The binder covered a patch of a PAS domain-containing protein from Hwanghaeella grinnelliae where helices, loops and strands formed a hydrophobic surface bordered by charged side chains.

Target sequence: MEHTGHDGFARPADEILPPGTDARLLVFFDAWRSARSGAAVPTKRDFDPFQMPALLRFTWLYRDDPVAGDFVCLLAGEEVNRAWGHPIKDKTLRQVVGDEDYPVVQARWRKIIDTPLVQYGAKQEKLSSQDLWRAERLLMPLASADGRIDHVIGVSLYRLAGSEQKRMALFEEDIVQIPCAEI

The starting design was a 66-residue minibinder with two helices: MPEYDYWGILQELLDGMQSALKLIRANGLGPEEQARLFAAVDAFFDRRFEEVHELRRAERARADRD

Modelled complex:
Amino acid sequence: MEHTGHDGFARPADEILPPGTDARLLVFFDAWRSARSGAAVPTKRDFDPFQMPALLRFTWLYRDDPVAGDFVCLLAGEEVNRAWGHPIKDKTLRQVVGDEDYPVVQARWRKIIDTPLVQYGAKQEKLSSQDLWRAERLLMPLASADGRIDHVIGVSLYRLAGSEQKRMALFEEDIVQIPCAEI
Amino acid sequence: MPEYDYWGILQELLDGMQSALKLIRANGLGPEEQARLFAAVDAFFDRRFEEVHELRRAERARADRD
């Protein structure tokens, strides 16, 4: 699916997100920014998760939970669970990504809700003890009803790594962060 | 009736799909039979996601006319 900017946006999604972004993620991004209604970040209530029903098995949502002192997964599609090798609903971000990766991931997610910004990345990851996966991810903030930006919604598209992809898998994560004010 | 809780609907559909797939894995079926049931569950829930999308589109179309 291709966006040309005729739907009222100054910049098409394919000029904001990197070249090569999966077309389904471009549509998901447009659904998110359409829900903003003039604010920098849409509320969870105003964002319709069913705009891209084909992506729902790859969708996840976390909330910044002051009681847990961490982000907590509120929901995850079954392809997300399969890639991690277990259900992730109700787990903290630390429990999902592990202690080794947590500091970097948590810091990035803090920037997503604090700036706020949209994050895109594609990297091979070891999501289960036996499998390498290529994960293409789009992460976007959502606000609660009281206006606090305290949710991260994401879509993770997974593919098993091939032999050439395995050689690429161990390099630095390549992410793009785009302030919501520039969208 | 109040506005539907679409996030709650999504959560219940995803929970239901997970439960169905977990049950199928636990039943000790042969691999061909298990694969058929996984495909059926996938198709069932994908259809449910599309139906909710269609309901949302119809709601918005009616609201735009009013």

All structures and binding effects described here were inferred by computation, and none was measured.

Binder helix 1 laid W7, L10, L13 and L14 on a surface that included target F47, P49, F50, L56 and L75, while helix 2 ran past target D48, P53 and R57. Each mutant was made from the working design, the best so far, and compared with it.

The first mutant, F49→N with H53→V, gave a large predicted loss. Binder F49 had rested on target P53 and L56, and binder H53 had hydrogen-bonded to the backbone of target F50. No reliable pose emerged for the mutant. Losing a nonpolar ring or a hydrogen bond could each have mattered.

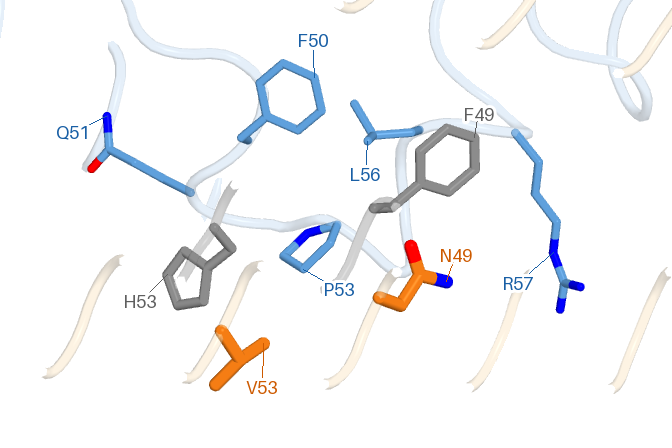
F49→N and H53→V near target F50, P53 and L56, with old side chains gray, new ones orange and target residues blue. Only one of the repeated predictions is pictured each time, with dashes for its possible hydrogen bonds; the discussion ignores those that don't recur across predictions.

R25→N with D42→A was predicted to impair binding severely. The original side chains had formed salt bridges with target E78 and R57, respectively, which neutral replacements could not do. This mutant also lacked a dependable pose, and the paired result could not show which mutation was responsible.

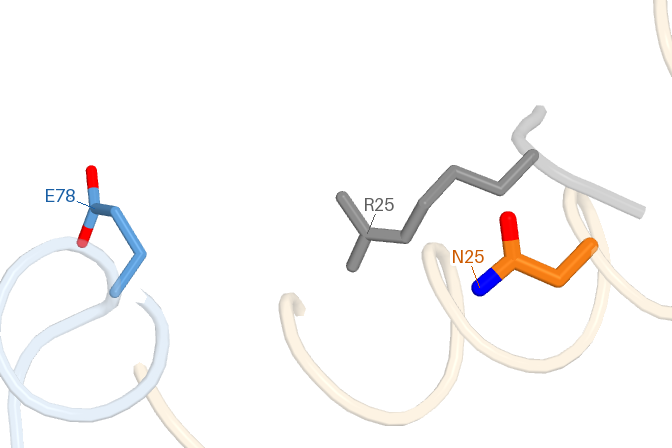
R25→N beside target E78.

Combining L21→M with R25→I left predicted binding about unchanged. Methionine lay against target E78 as leucine had, while isoleucine gave up the salt bridge. That bridge thus appeared dispensable, which cast suspicion on D42→A in the previous mutant, although it was never tested alone.

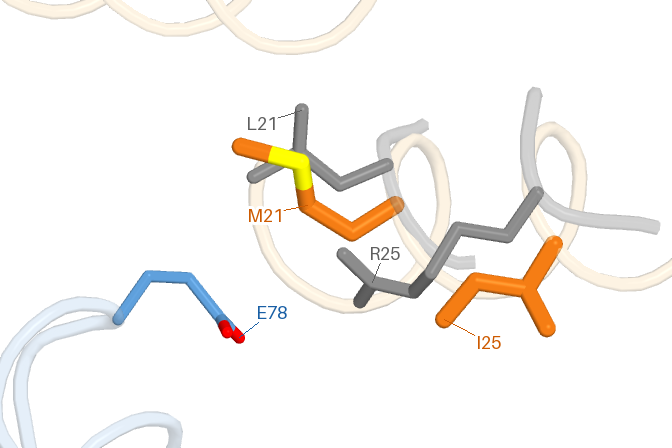
L21→M and R25→I beside target E78.

For Q11→E with F49→W, the result was a predicted loss. Glutamate added a salt bridge to target K89, which glutamine had only leaned against, and tryptophan reached target F50 as well as P53 and L56. More contacts did not make a better design.

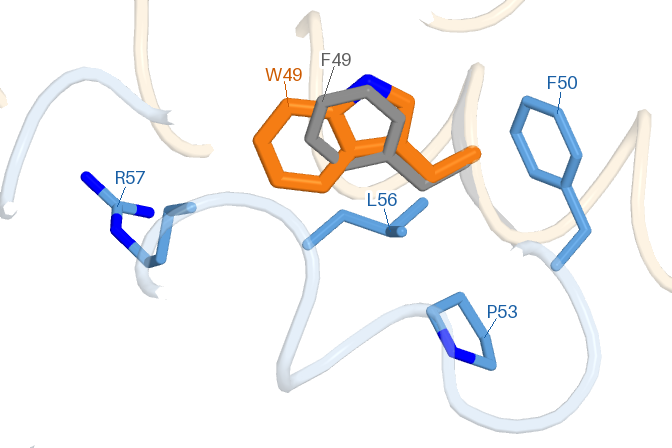
F49→W among target F50, P53, L56 and R57.

The single mutation D46→L was predicted to improve binding. The binder's aspartate had paired with target R57, whereas leucine settled on target P53 and A54. Covering these nonpolar residues was probably worth more than an exposed salt bridge, especially as binder D42 still paired with R57. Farther along helix 2, H53 gained a hydrogen bond to target D48. The mutation entered the working design.

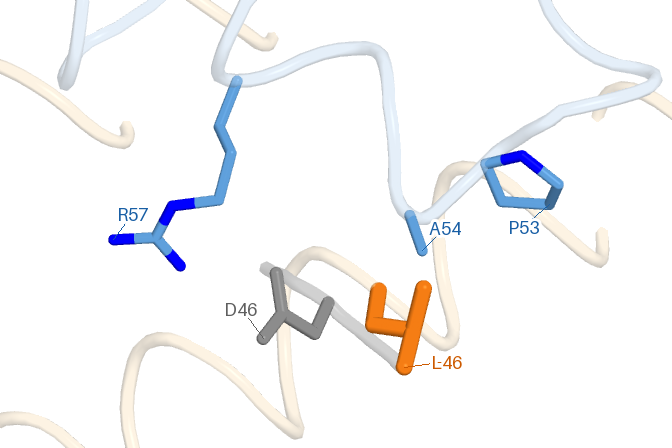
D46→L near target P53, A54 and R57.

Q11→R and R56→W together produced a predicted gain. Arginine 11 kept glutamine's contacts with target L75 and K89, and added a hydrogen bond to the backbone of target L74 and a salt bridge with D90, despite the like charge of K89. Tryptophan 56 stayed against target D48 but surrendered the old arginine's salt bridge and backbone hydrogen bonds. Both were carried forward, their separate contributions unresolved.

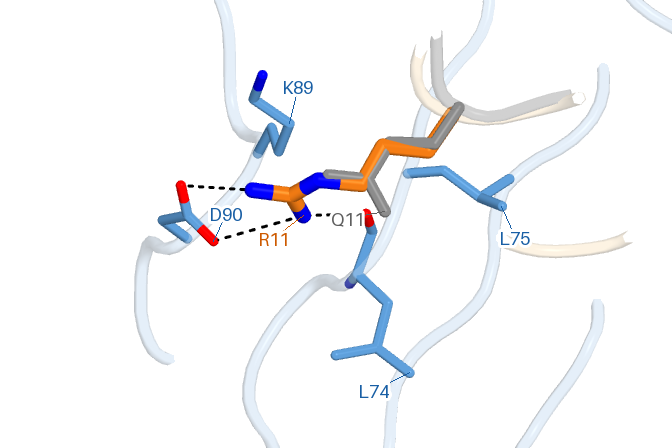
Q11→R among target L74, L75, K89 and D90.

F49→Y made no appreciable predicted difference and was not kept. Tyrosine covered target F50, P53 and L56 just as phenylalanine did, suggesting that the ring did the work and the hydroxyl was tolerated.

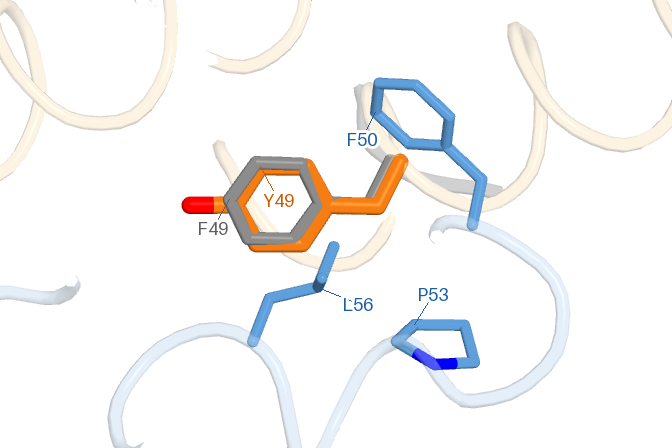
F49→Y against target F50, P53 and L56.

With R11→K and L14→W came a large predicted loss. Lysine lost the bonds to target L74 and D90 but remained near the positive K89. Leucine 14 had sat on target L75 and G77, and tryptophan spread toward F50, L56 and T59. Meanwhile, binder W7 lost its hold on target F47, L142 and I153, so the extra bulk may have unseated helix 1.

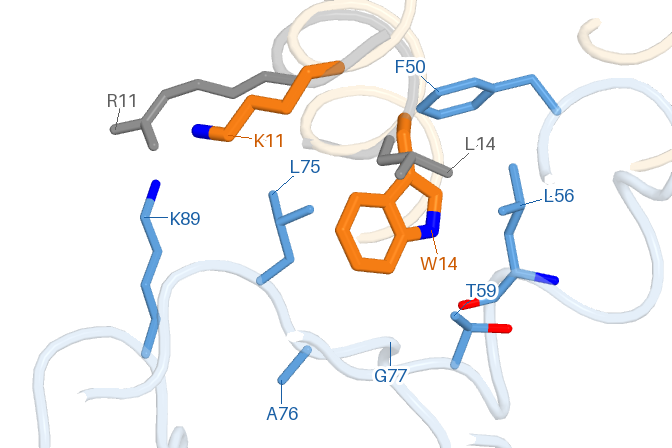
L14→W and R11→K near target L56, L75 and K89, with the old binder superimposed on the new pose.

The double reversion L46→D and W56→R was predicted to impair binding. Salt bridges to target R57 and D48 returned, but position 46 left target P53 and A54, and binder H53 lost its hydrogen bond to D48. This was consistent with the earlier preference for leucine, though it did not isolate position 56.

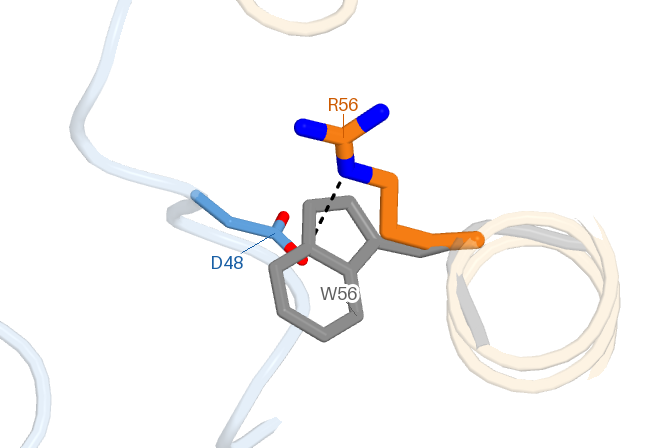
W56→R beside target D48, with the old binder overlaid on the new pose.

Q18→E with H53→R led to a predicted loss. Glutamine 18 had only grazed the target. Glutamate hydrogen-bonded to target N81 but brought a negative charge close to E78. Arginine 53 exchanged histidine's hydrogen bond to target D48 for one to the backbone of Q51. Either the repulsion or that exchange could have been costly.

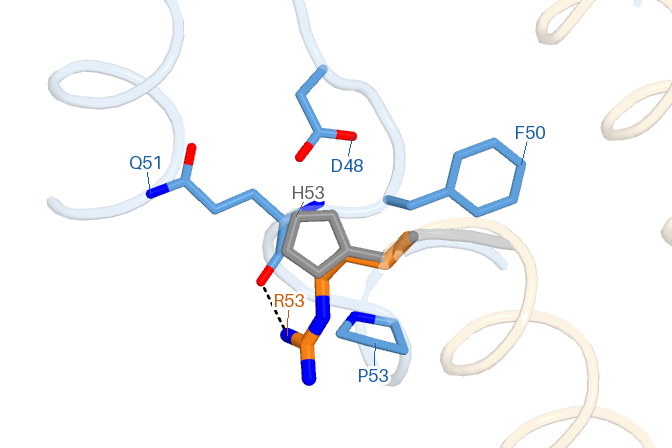
H53→R among target D48, F50, Q51 and P53.

On its own, F49→W was predicted to impair binding. Tryptophan touched the same target residues as phenylalanine, F50, P53 and L56, so the contacts offered no explanation. The larger ring may have fitted less well, which could also account for the loss when it was paired with Q11→E.

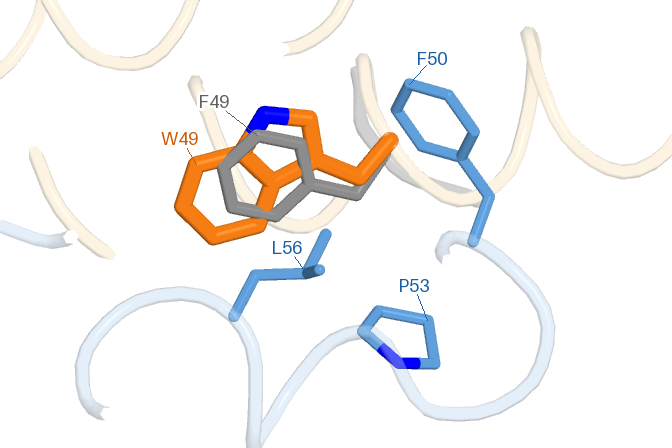
F49→W against target F50, P53 and L56.

L14→Y caused a large predicted loss. Tyrosine extended beyond leucine's contacts and hydrogen-bonded to the backbone of target L56, T59 and G77. However, the binder shifted, and its W7 lost contact with target F47 and P49, along with its hydrogen bond to K44. As with tryptophan, a large ring at position 14 seemed to fit only at the expense of W7.

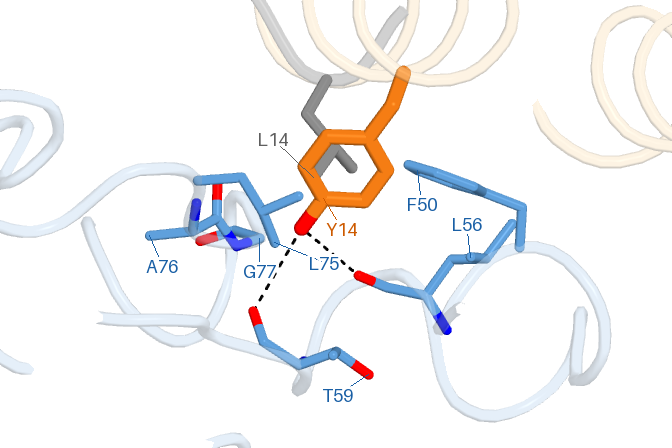
L14→Y among target L56, T59, L75 and G77.

The pair D15→Q and Q18→P was predicted to impair binding greatly. Glutamine 15 still touched target K89 but could not form aspartate's salt bridge. Proline 18, like its predecessor, scarcely met the target. It lacks a backbone amide hydrogen and may have distorted helix 1, though the two effects could not be separated.

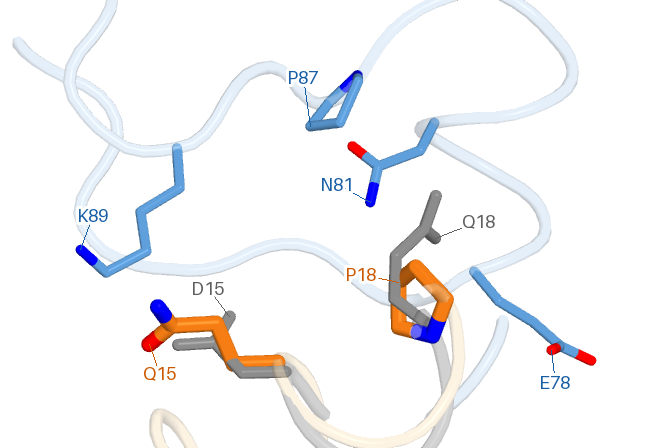
Q18→P and D15→Q near target E78, N81, P87 and K89.

E50→K was neutral in the prediction. Both side chains lay against target P53, a contact that apparently did not depend on charge.

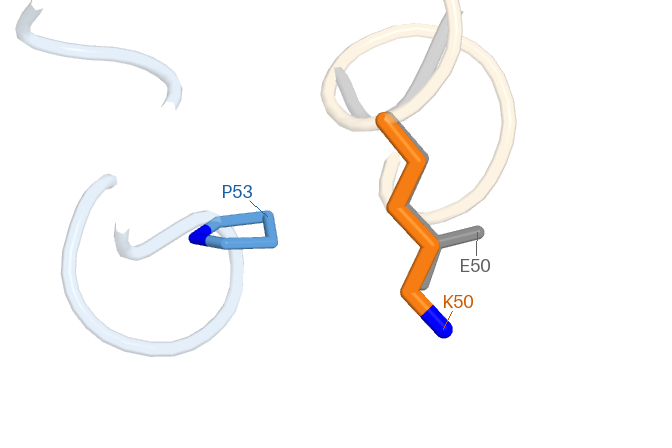
E50→K beside target P53.

M17→K combined with F49→Y yielded a predicted gain. Methionine had only brushed target R57. Lysine, although close to that positive residue, formed a salt bridge with target E78, while binder R25 lost its own. Tyrosine kept phenylalanine's contacts and had been neutral alone, making lysine the likelier source of the gain. Both joined the working design.

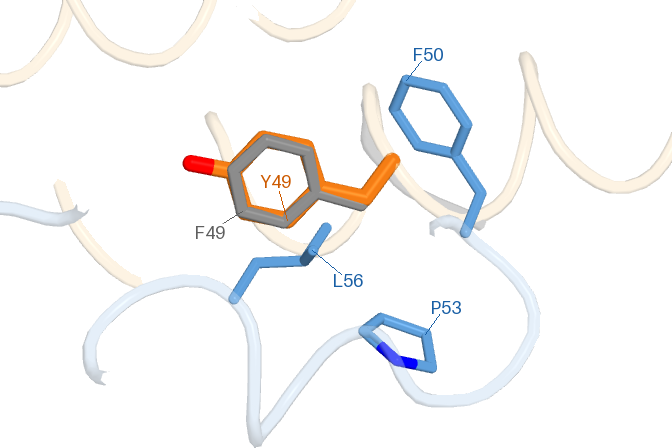
F49→Y against target F50, P53 and L56.

After R11→V, predicted binding was about the same. Valine lost the bonds to target L74 and D90 but still touched L75 and K89, and it removed the like charge beside K89. These effects may have balanced. Arginine stayed in the working design, but it did not appear essential.

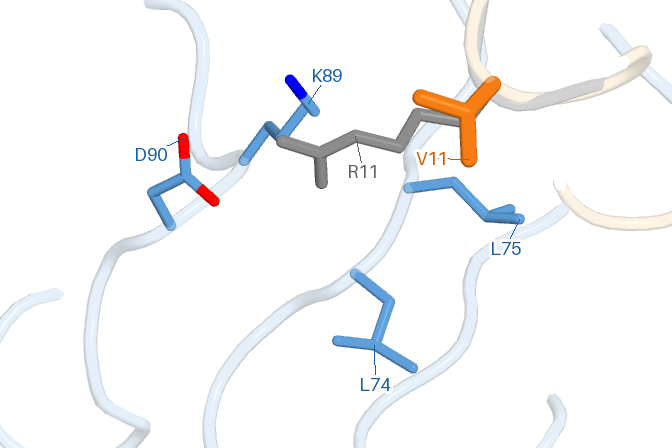
R11→V among target L74, L75, K89 and D90.

R25→D had no clear predicted effect. By now arginine 25 made only marginal contact with target R82, and aspartate found no stable partner, so even a charge reversal seemed to matter little.

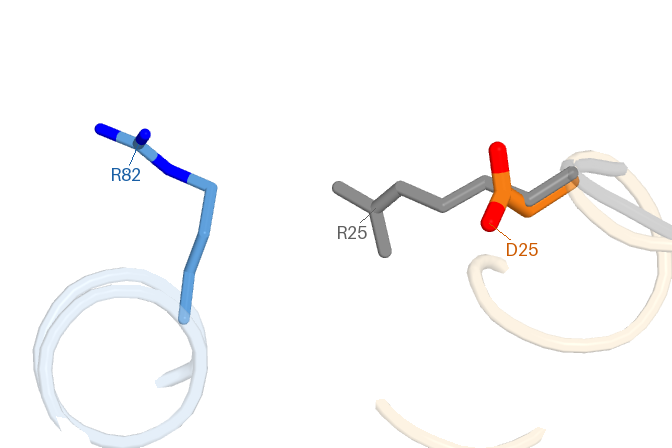
R25→D near target R82.

L21→I with R25→K brought neither a predicted gain nor a loss. Isoleucine took over leucine's contact with target E78, and lysine had no lasting contact with the target, again suggesting a tolerant edge of the interface.

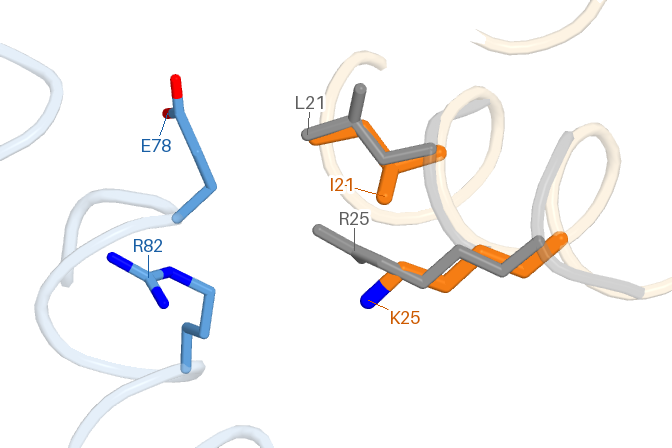
L21→I and R25→K near target E78 and R82.

The best design overall carried Q11→R, M17→K, D46→L, F49→Y and R56→W. It had a confidently modelled interface and a large predicted gain over the start.

Final sequence: MPEYDYWGILRELLDGKQSALKLIRANGLGPEEQARLFAAVDAFFLRRYEEVHELWRAERARADRD

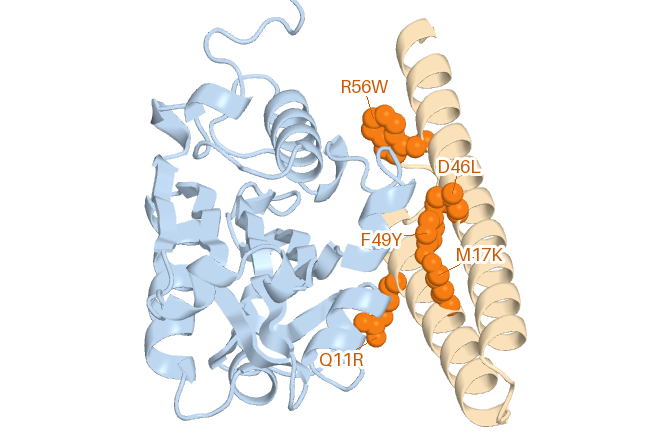
The final complex, with the target pale blue, the binder pale orange and side chains that differ from the start as orange spheres.

The predictions favored a binder that covered the target's hydrophobic center with side chains of the appropriate size. Binder W7, L10 and L13 were never varied, but they lay on that center, with W7 reaching target F47, P49, L61, L142 and I153. Position 14 favored leucine over large aromatic rings, which coincided with displacement of W7. On helix 2, the predictions preferred leucine to aspartate at position 46, over target P53, and phenylalanine or tyrosine to tryptophan at position 49. W56 was retained against target D48 without being tested alone.

Around the rim, the favored arrangement placed binder K17 by target E78, D15 by K89, D42 by R57 and H53 by D48, although evidence for these came from paired mutations. Binder position 11 accepted arginine or valine, and positions 21, 25 and 50 tolerated several side chains. Glutamate or proline at position 18 appeared only in mutants with predicted losses. Above all, the predictions argued against adding bulk or salt bridges at the expense of a well-seated nonpolar core.